# Designing a minibinder against the Rex repressor

A phenylalanine on a helix of Rex, the redox-sensing transcriptional repressor of Brochothrix thermosphacta, stands out in this binding site. It belongs to a leucine-rich hydrophobic patch bordered by aspartates and loops. The starting binder has 64 residues and meets the site with two helices.

Target sequence: MFNKYPDIPKASAKRMGLYYQYVKTLENNQIDRVSSKEISKDLRIEAATVRRDLSYFGALGKKGYGYSVESLMTFFEDLFSDTHSRLMAVVGMDLLGKSLLHYPSFSAANMSVSCAFDFTDNEVGTIENGVPIYSISDFKKIIEEKQIETLLIACSGDEATQLMGKIPGTSITTILNFSAVAIHAPKTVLVRTIDFAEELQILFSLNSRVQTLASQLEKTE

Starting binder: MTPEEKERAYEASYRRLERALSNYIYARDNLGRVSFEEYLAAKDENNAAFFVYGAALQAYRRSQ

Predicted structure:
């Protein structure tokens, strides 16, 4: 929920992510203004609902002029901002690693992937979804330069094991381990190994609560 | 599951995520040619495919 705006109704808060991504796309396409009718059509949300949701922020549309995209973006960036952003790196550029670079929920959770590492030379020197990809041989240098705190390990178990030798003396304090093997990191580093089957079961067992978070096309009061 | 069944599940989930990711990236970058409803559908399928692939990948790797 949005600590800066505690008076926003639950249903309105759920739609804020949809509005943000929509308006960000408008900004990227250099569109200056948008009406509640256009938002309503494109998001399939009733126009009155759109107007009510946006009114909580003082963003007032004018008859015939709509809303300023710049003003809406300023508001949404403030709404989703946090005073502390967690800087992350992805290690491994196979399909899992590339998928993590495009994962849409990170910005809403105030997490940012700042760089990625590849054990092969195939992706080194490229940029994927705005994220530069470095050789694993530059790991300590880049981690220190960018002050990375969290690793998302999406490489093989053998590569993950080799990586542990590079962790001491770095700014890394947390690891999300997507490899299929246990790893032994320094005691200063908290490691969570992700079992995808287990995560799916947790999701299913919390279905009613997760539906509140995922329900973007319905009004709930 | 047998090792062969895990390999088939891994291969199928790989193709699913590969397609879902491609569709999501295209939809995200081409709003206007793609309706926002289609974008949200692509985003949802990409998320589902990601977790299914993660589960199949881990099961397959453990069988190695």
């Amino acid at each position: 929920m949005f600590n800066k705006y505690p008076d926003i109704p639950k249903a309105s808060a759920k739609r804020m992510g949809l509005y943000y991504q929509y308006v960000k796309t408008l900004e990227n396409n250099q569109i200056d203004r948008v009406s509640s009718k256009e938002i309503s059509k494109d998001l399939r949300i009733e126009a009155a609902t759109v107007r009510r949701d946006l009114s909580y922020f003082g963003a007032l549309g004018k008859k015939g002029y709509g809303y300023s995209v710049e003003s809406l973006m300023t508001f949404f960036e403030d709404l989703f901002s946090d005073t502390h952003s967690r800087l992350m790196a992805v290690v491994g550029m196979d399909l899992l690693g590339k998928s993590l670079l495009h994962y849409p929920s990170f910005s809403a959770a105030n997490m940012s992937v700042s760089c990625a590492f590849d054990f092969t030379d195939n992706e080194v020197g490229t940029i994927e979804n705005g994220v530069p990809i470095y050789s694993i041989s530059d790991f300590k240098k880049i981690i220190e330069e960018k002050q990375i705190e969290t690793l998302l390990i999406a490489c093989s178990g053998d590569e993950a094991t080799q990586l542990m030798g590079k962790i001491p003396g770095t700014s890394i304090t947390t690891i999300l381990n997507f490899s299929a093997v246990a790893i032994h990191a320094p005691k200063t580093v908290l490691v969570r190994t992700i079992d995808f089957a287990e995560e799916l079961q947790i999701l299913f067992s919390l279905n009613s609560r997760v539906q509140t978070l995922a329900s973007q096309l319905e009004k709930t009061e | 599951m047998t090792p062969e069944e895990k390999e088939r599940a891994y291969e199928a989930s790989y193709r699913r995520l590969e397609r879902a990711l491609s569709n999501y990236i295209y939809a995200r970058d081409n709003l206007g040619r793609v309706s926002f409803e289609e974008y949200l559908a692509a985003k949802d399928e990409n998320n589902a495919a990601f977790f299914v692939y993660g589960a199949a990948l881990q099961a397959y790797r453990r069988s190695q």

All structures and outcomes here are predictions from a model, with no experimental test behind them. Each candidate adds mutations to the running best, initially the starting binder, and is compared with it. Mutations always refer to the binder.

## Leu21Phe/Lys43Val

What does Leu21Phe/Lys43Val do? This candidate ranks far lower. In the starting binder, Leu21 on the first helix rests against the target's His102, and Lys43 on the second against its Pro104. The new complex cannot be modelled reliably, so its contacts offer no explanation. The ring may be too bulky, or valine too short.

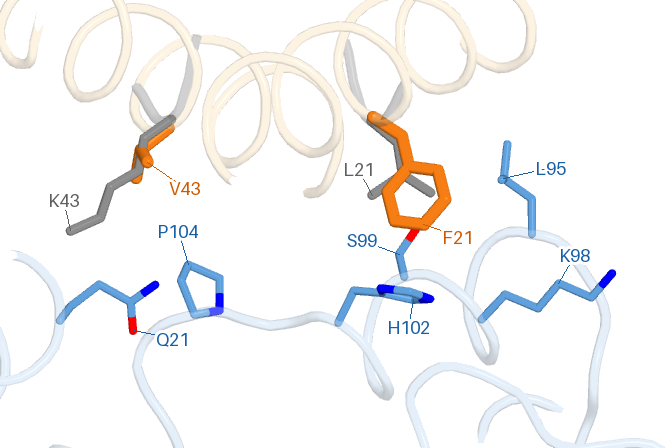
Leu21Phe/Lys43Val near the target's His102 and Pro104, with old side chains gray, new ones orange and target residues blue. The close-ups each come from a single predicted structure, whose polar contacts are dashed; only those that persist from model to model count as bonds in the text.

## Phe50Tyr/Phe51Tyr

Can the second helix take a pair of hydroxyls, as in Phe50Tyr/Phe51Tyr? Predicted affinity decreases sharply. Phe50 normally nestles among the target's Leu96, Ser99, Leu100, Tyr103 and Phe196, while Phe51 meets its Phe196 and Leu200. The candidate's placement is uncertain, but burying a hydroxyl without a hydrogen-bond partner is generally costly.

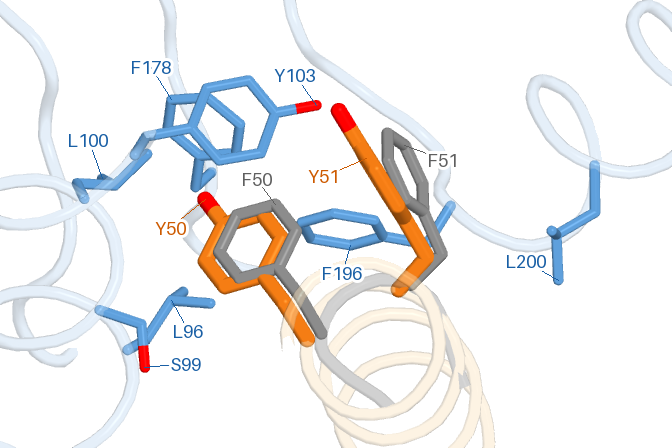
Phe50Tyr/Phe51Tyr overlaid on the earlier pose, by the target's Leu96, Leu100, Phe196 and Leu200.

## Lys43Met/Gly54Lys

How does Lys43Met/Gly54Lys fare? It comes out far behind in the prediction, with no dependable binding arrangement. Methionine could in principle replace lysine's carbon chain against the target's Pro104. Gly54, however, just grazes the target's Phe196, and a long, charged side chain there may crowd the hydrophobic patch.

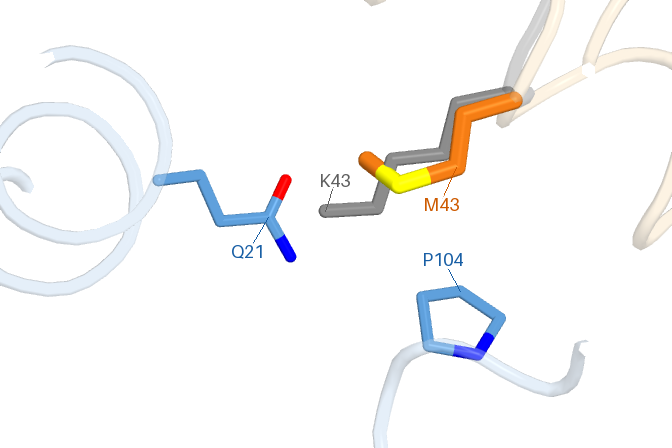
Lys43Met overlaid on the earlier pose, by the target's Gln21 and Pro104.

## Leu31Tyr/Phe51Arg

What follows from Leu31Tyr/Phe51Arg? The pair is computed to be strongly unfavorable. Leu31, in the loop between the binder's helices, originally touches the target's Thr25. Arginine at 51 would bring charge to a spot facing the target's Phe196 and Leu200. That seems the likelier problem, though no trustworthy structure emerges to check it.

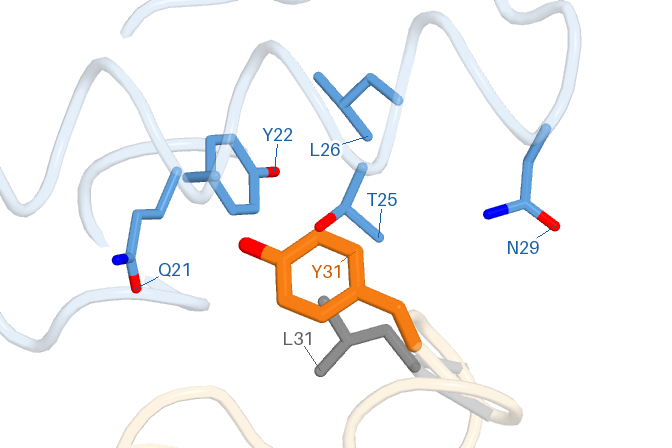
Leu31Tyr overlaid on the earlier pose, by the target's Tyr22, Thr25 and Asn29.

## Tyr24Lys/Phe51Tyr

Where does Tyr24Lys/Phe51Tyr land? It ranks much lower, and the model cannot settle on a placement. Tyr24, on the first helix, lies against the target's Pro104, and lysine lacks the flat face that suits a proline ring. Tyrosine at 51 again accompanies a loss, but either mutation could be responsible.

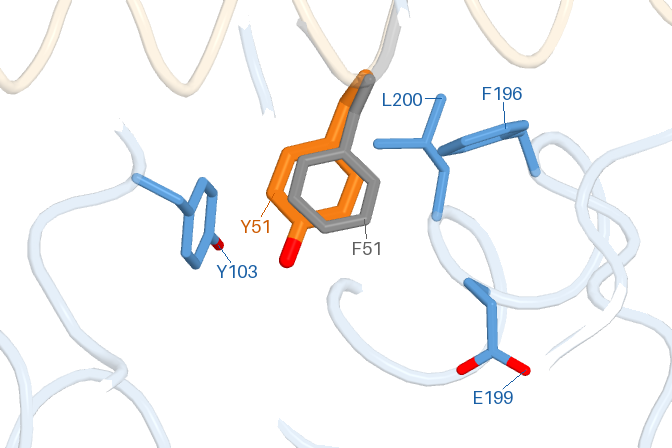
Phe51Tyr overlaid on the earlier pose, by the target's Phe196, Glu199 and Leu200.

## Leu17Lys/Leu40Trp

What happens with Leu17Lys/Leu40Trp? Predicted affinity decreases greatly. Leu17 makes a nonpolar contact from the first helix to the target's Leu95, whereas Leu40 on the second has no lasting partner on the target. The new geometry is unresolved; a charge beside Leu95 and the bulk of tryptophan are both plausible causes.

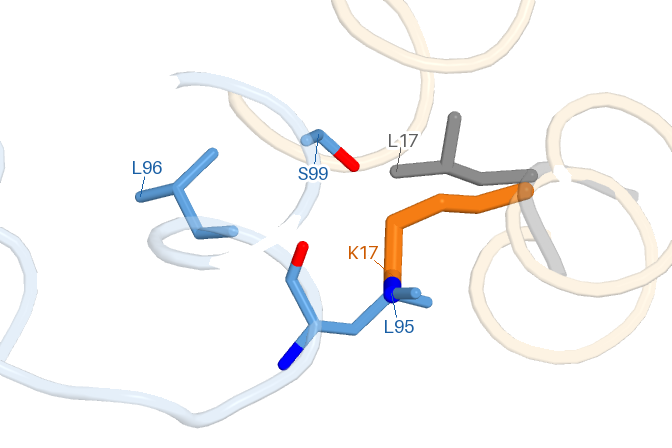
Leu17Lys overlaid on the earlier pose, by the target's Leu95, Leu96 and Ser99.

## Phe36Pro/Phe51Ile/Gly54Leu

How does the second helix respond to Phe36Pro/Phe51Ile/Gly54Leu? The candidate falls far behind in the prediction and has no reliable pose. Proline removes the ring that meets the target's Tyr22, Asp42 and Leu43. Near the target's Phe196, isoleucine and leucine are suitably hydrophobic, which suggests that shape may matter as well as chemistry.

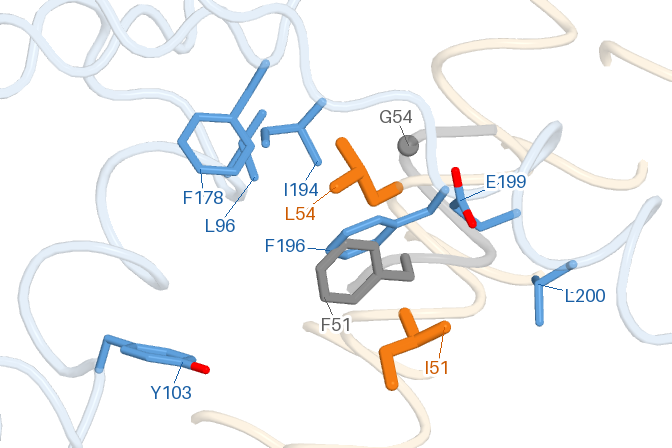
Phe51Ile/Gly54Leu near the target's Phe178, Phe196 and Leu200.

## Tyr24Leu/Asn47Phe

What is the effect of Tyr24Leu/Asn47Phe? This candidate ranks lower. Leu24 still touches the target's Pro104. On the second helix, Phe47 trades asparagine's hydrogen bond to the target's Tyr103 for nonpolar contact, and Phe50 newly reaches the target's Phe178. The added packing apparently does not repay the lost bond, the lost ring at 24, or both.

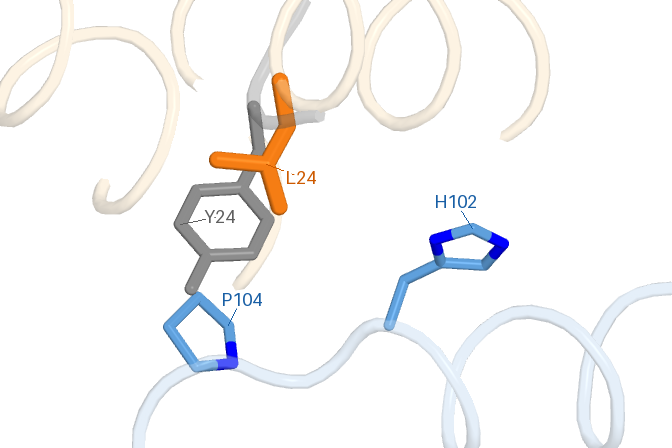
Tyr24Leu beside the target's His102 and Pro104.

## Tyr39Ile/Arg62Glu

How does Tyr39Ile/Arg62Glu compare? It is computed to be unfavorable. On the second helix, Tyr39 hydrogen-bonds to the target's Gln21, and Arg62 forms a salt bridge with its Asp195. Isoleucine cannot make such a bond, and glutamate could repel the aspartate, although the candidate's pose is too uncertain to confirm this.

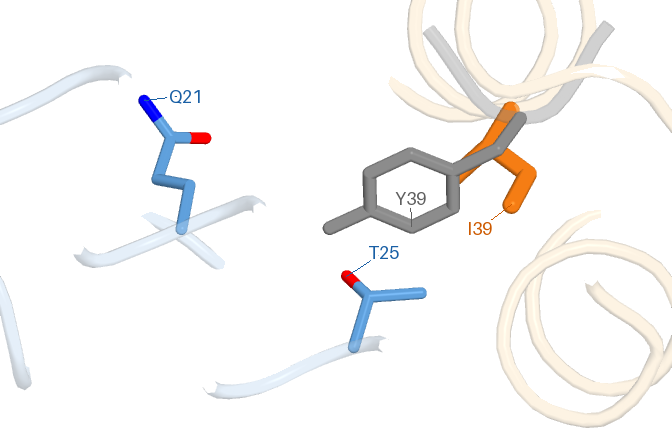
Tyr39Ile beside the target's Gln21 and Thr25.

## Arg28Lys/Phe36Glu/Gly54Ala

What comes of Arg28Lys/Phe36Glu/Gly54Ala? Predicted affinity decreases, and the binder's position becomes doubtful. Arg28, on the first helix, hydrogen-bonds to the target's His102 and Asn129; lysine keeps the charge but not the forked tip. Glu36 could put like charge beside the target's Asp42, and even alanine at 54 might crowd its Phe196.

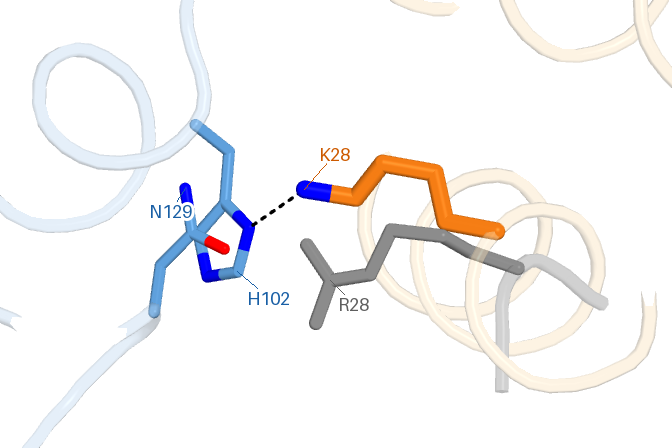
Arg28Lys beside the target's His102 and Asn129.

## Arg28Phe/Phe36Leu/Glu37Leu

What if the binder carries Arg28Phe/Phe36Leu/Glu37Leu? The outcome is computed to be highly unfavorable. These side chains cannot supply Arg28's hydrogen bonds or Glu37's salt bridge to the target's Arg44, and position 36 loses its ring. Without a credible structure, the loss of polar partners remains only a possible explanation.

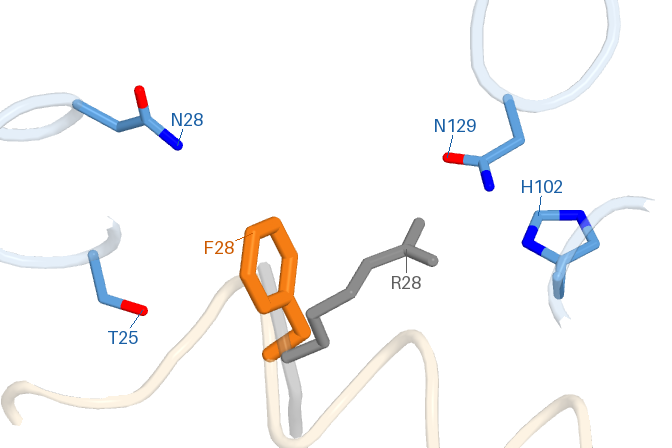
Arg28Phe overlaid on the earlier pose, by the target's His102 and Asn129.

## Tyr14Arg/Arg61Ser

What does the prediction make of Tyr14Arg/Arg61Ser? The candidate ranks far higher and becomes the running best. On the first helix, Arg14 keeps tyrosine's contact with the target's Leu95 and adds a salt bridge to its Asp94. On the second, Arg61 had paired with that same aspartate, bonded to the backbone of the target's Cys155 and leaned on its Ala180; Ser61 only brushes Ala180. Arg62 also loses its bridge to the target's Asp195.

The salt bridge to Asp94 thus moves between helices. Arginine may suit position 14 because its stem can cover a leucine while its tip reaches an acid, but neither mutation is tested alone.

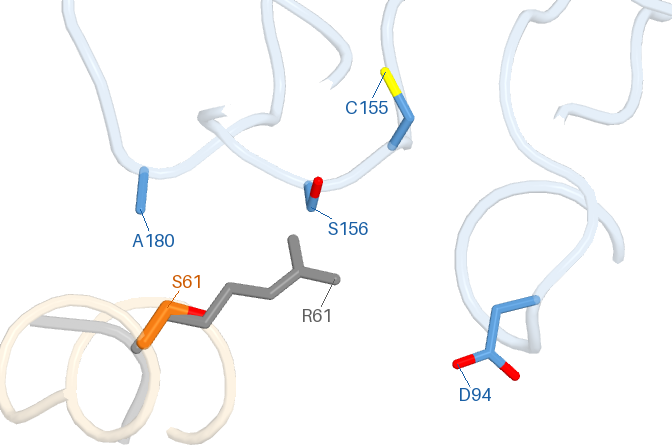
Arg61Ser near the target's Asp94, Cys155 and Ala180.

## Glu11Arg/Phe36Tyr/Lys43Leu

With Arg14 and Ser61 in place, how does Glu11Arg/Phe36Tyr/Lys43Leu do? It comes out ahead in the prediction, and all three mutations are carried forward. Position 11, on the first helix, makes no persistent target contact before or after. Phe36 no longer holds steadily to the target in the preceding design, whereas Tyr36 meets its Tyr22, Asp42 and Leu43. Leu43 of the binder keeps the contact with the target's Pro104, now without a charge, while Phe50 loses touch with the target's Tyr103. The renewed packing at 36 may help, but the credit belongs to the set.

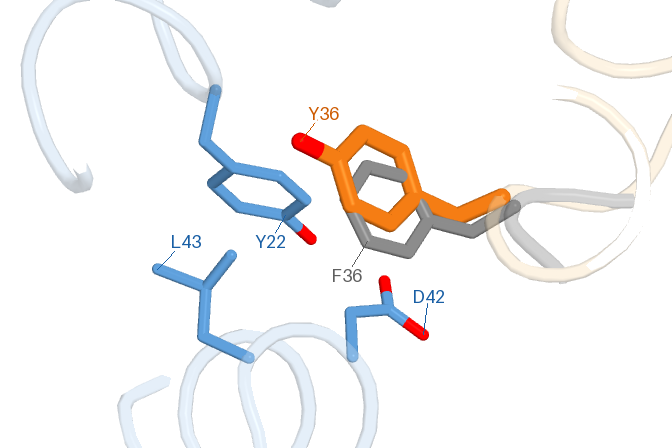
Phe36Tyr, with the old binder overlaid on the new pose, by the target's Tyr22, Asp42 and Leu43.

## Tyr53Met/Arg62Thr

Where does Tyr53Met/Arg62Thr stand against this running best? It ranks lower. On the second helix, Met53 retains contact with the target's Leu95 and Leu96, but Thr62 drops the hydrogen bond that Arg62 now makes to the backbone of its Ala180. Ala55 leaves the target's Ala197, and Gln58 loses a bond to the backbone of its Phe178, although Phe50 gains contact with that residue. This end of the helix seems to loosen.

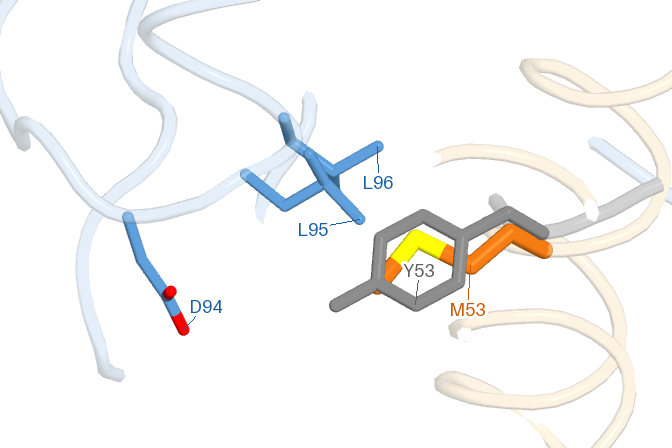
Tyr53Met beside the target's Asp94, Leu95 and Leu96.

## Arg14Glu/Phe50Trp

What does Arg14Glu/Phe50Trp bring? Predicted affinity decreases steeply. Glu14 forfeits the salt bridge to the target's Asp94 and scarcely reaches its Leu95. Trp50 keeps phenylalanine's partners, adds the target's Phe178 and hydrogen-bonds to the backbone of its Leu96. Extra contacts therefore do not guarantee a gain. Charge reversal near Asp94 probably hurts, though tryptophan may also strain the fit.

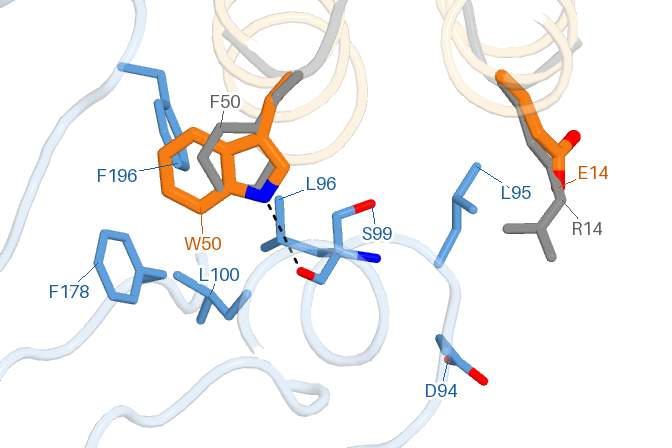
Arg14Glu/Phe50Trp near the target's Asp94, Leu95, Leu96, Phe178 and Phe196.

## Tyr36Phe/Tyr53Leu/Gln58Leu

How is Tyr36Phe/Tyr53Leu/Gln58Leu judged? It comes out well behind in the prediction, by a large margin. Phe36 keeps tyrosine's partners, while Leu53 holds the target's Leu96 but loses its Leu95. Gln58 had hydrogen-bonded to the target backbone at Phe178, Ser179, Ile194 and Phe196; Leu58 merely rests on its Ala180. Phe50 gains the target's Phe178, but Ala55 and Arg62 lose their holds. Backbone groups need polar partners, so removing the glutamine is a likely contributor.

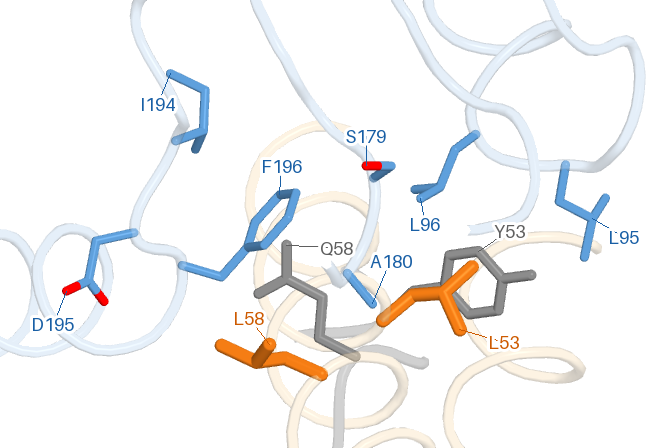
Tyr53Leu/Gln58Leu near the target's Leu95, Leu96, Ala180, Ile194 and Phe196.

## Arg28Leu/Tyr36Ser/Phe50Leu

What results from Arg28Leu/Tyr36Ser/Phe50Leu? The candidate ranks far lower. The binder moves on the target: Leu28 and Ser36 have no stable contacts, and Leu31 slips off the target's Asn29. Leu50 touches the target's Tyr103 instead of its Leu96, Ser99, Leu100 and Phe196. Shrinking several anchors at once may leave too little to hold the original position.

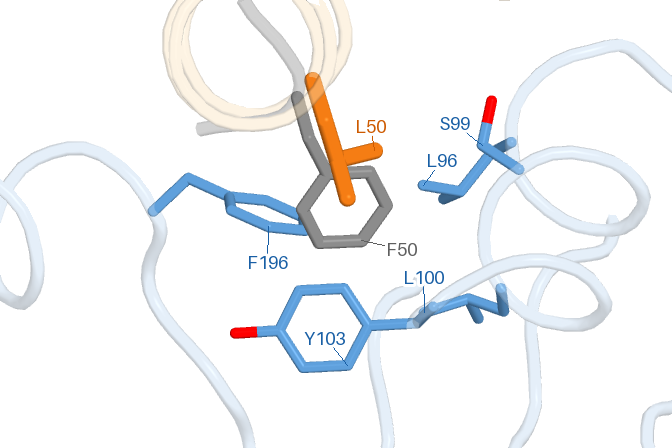
Phe50Leu near the target's Leu96, Leu100, Tyr103 and Phe196.

## The binder and its site

The overall best design carries Glu11Arg/Tyr14Arg/Phe36Tyr/Lys43Leu/Arg61Ser. It ranks far higher than the starting binder, and its interface is modelled with confidence.

Final binder: MTPEEKERAYRASRRRLERALSNYIYARDNLGRVSYEEYLAALDENNAAFFVYGAALQAYSRSQ

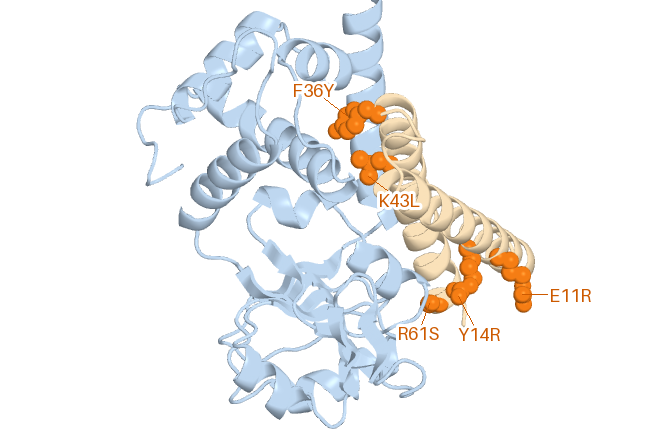
The whole final complex, with the target pale blue, the binder pale orange and side chains that differ from the start as orange spheres.

Because mutations always come in groups, preferences at single positions are inferences. At the hydrophobic patch around the target's Leu96, Leu100, Phe196 and Leu200, the predictions favor phenylalanines at binder positions 50 and 51, with Tyr53 and Ala55 alongside and glycine at 54. Every candidate that replaces Phe50, Phe51 or Gly54 ranks lower.

Around that patch, they favor arginine at 14 for the target's Asp94 and Leu95, together with serine at 61, and Gln58 and Arg62 for hydrogen bonds to the target's backbone. Farther along, they favor the binder's Leu17 against the target's Leu95, Leu21 and Arg28 at its His102, Tyr24 and Leu43 at its Pro104, and an aromatic ring at 36 near its Tyr22.

The predictions argue against putting charges or hydroxyls into the hydrophobic core, placing acids opposite the target's aspartates, and trading hydrogen-bonding side chains for purely nonpolar ones.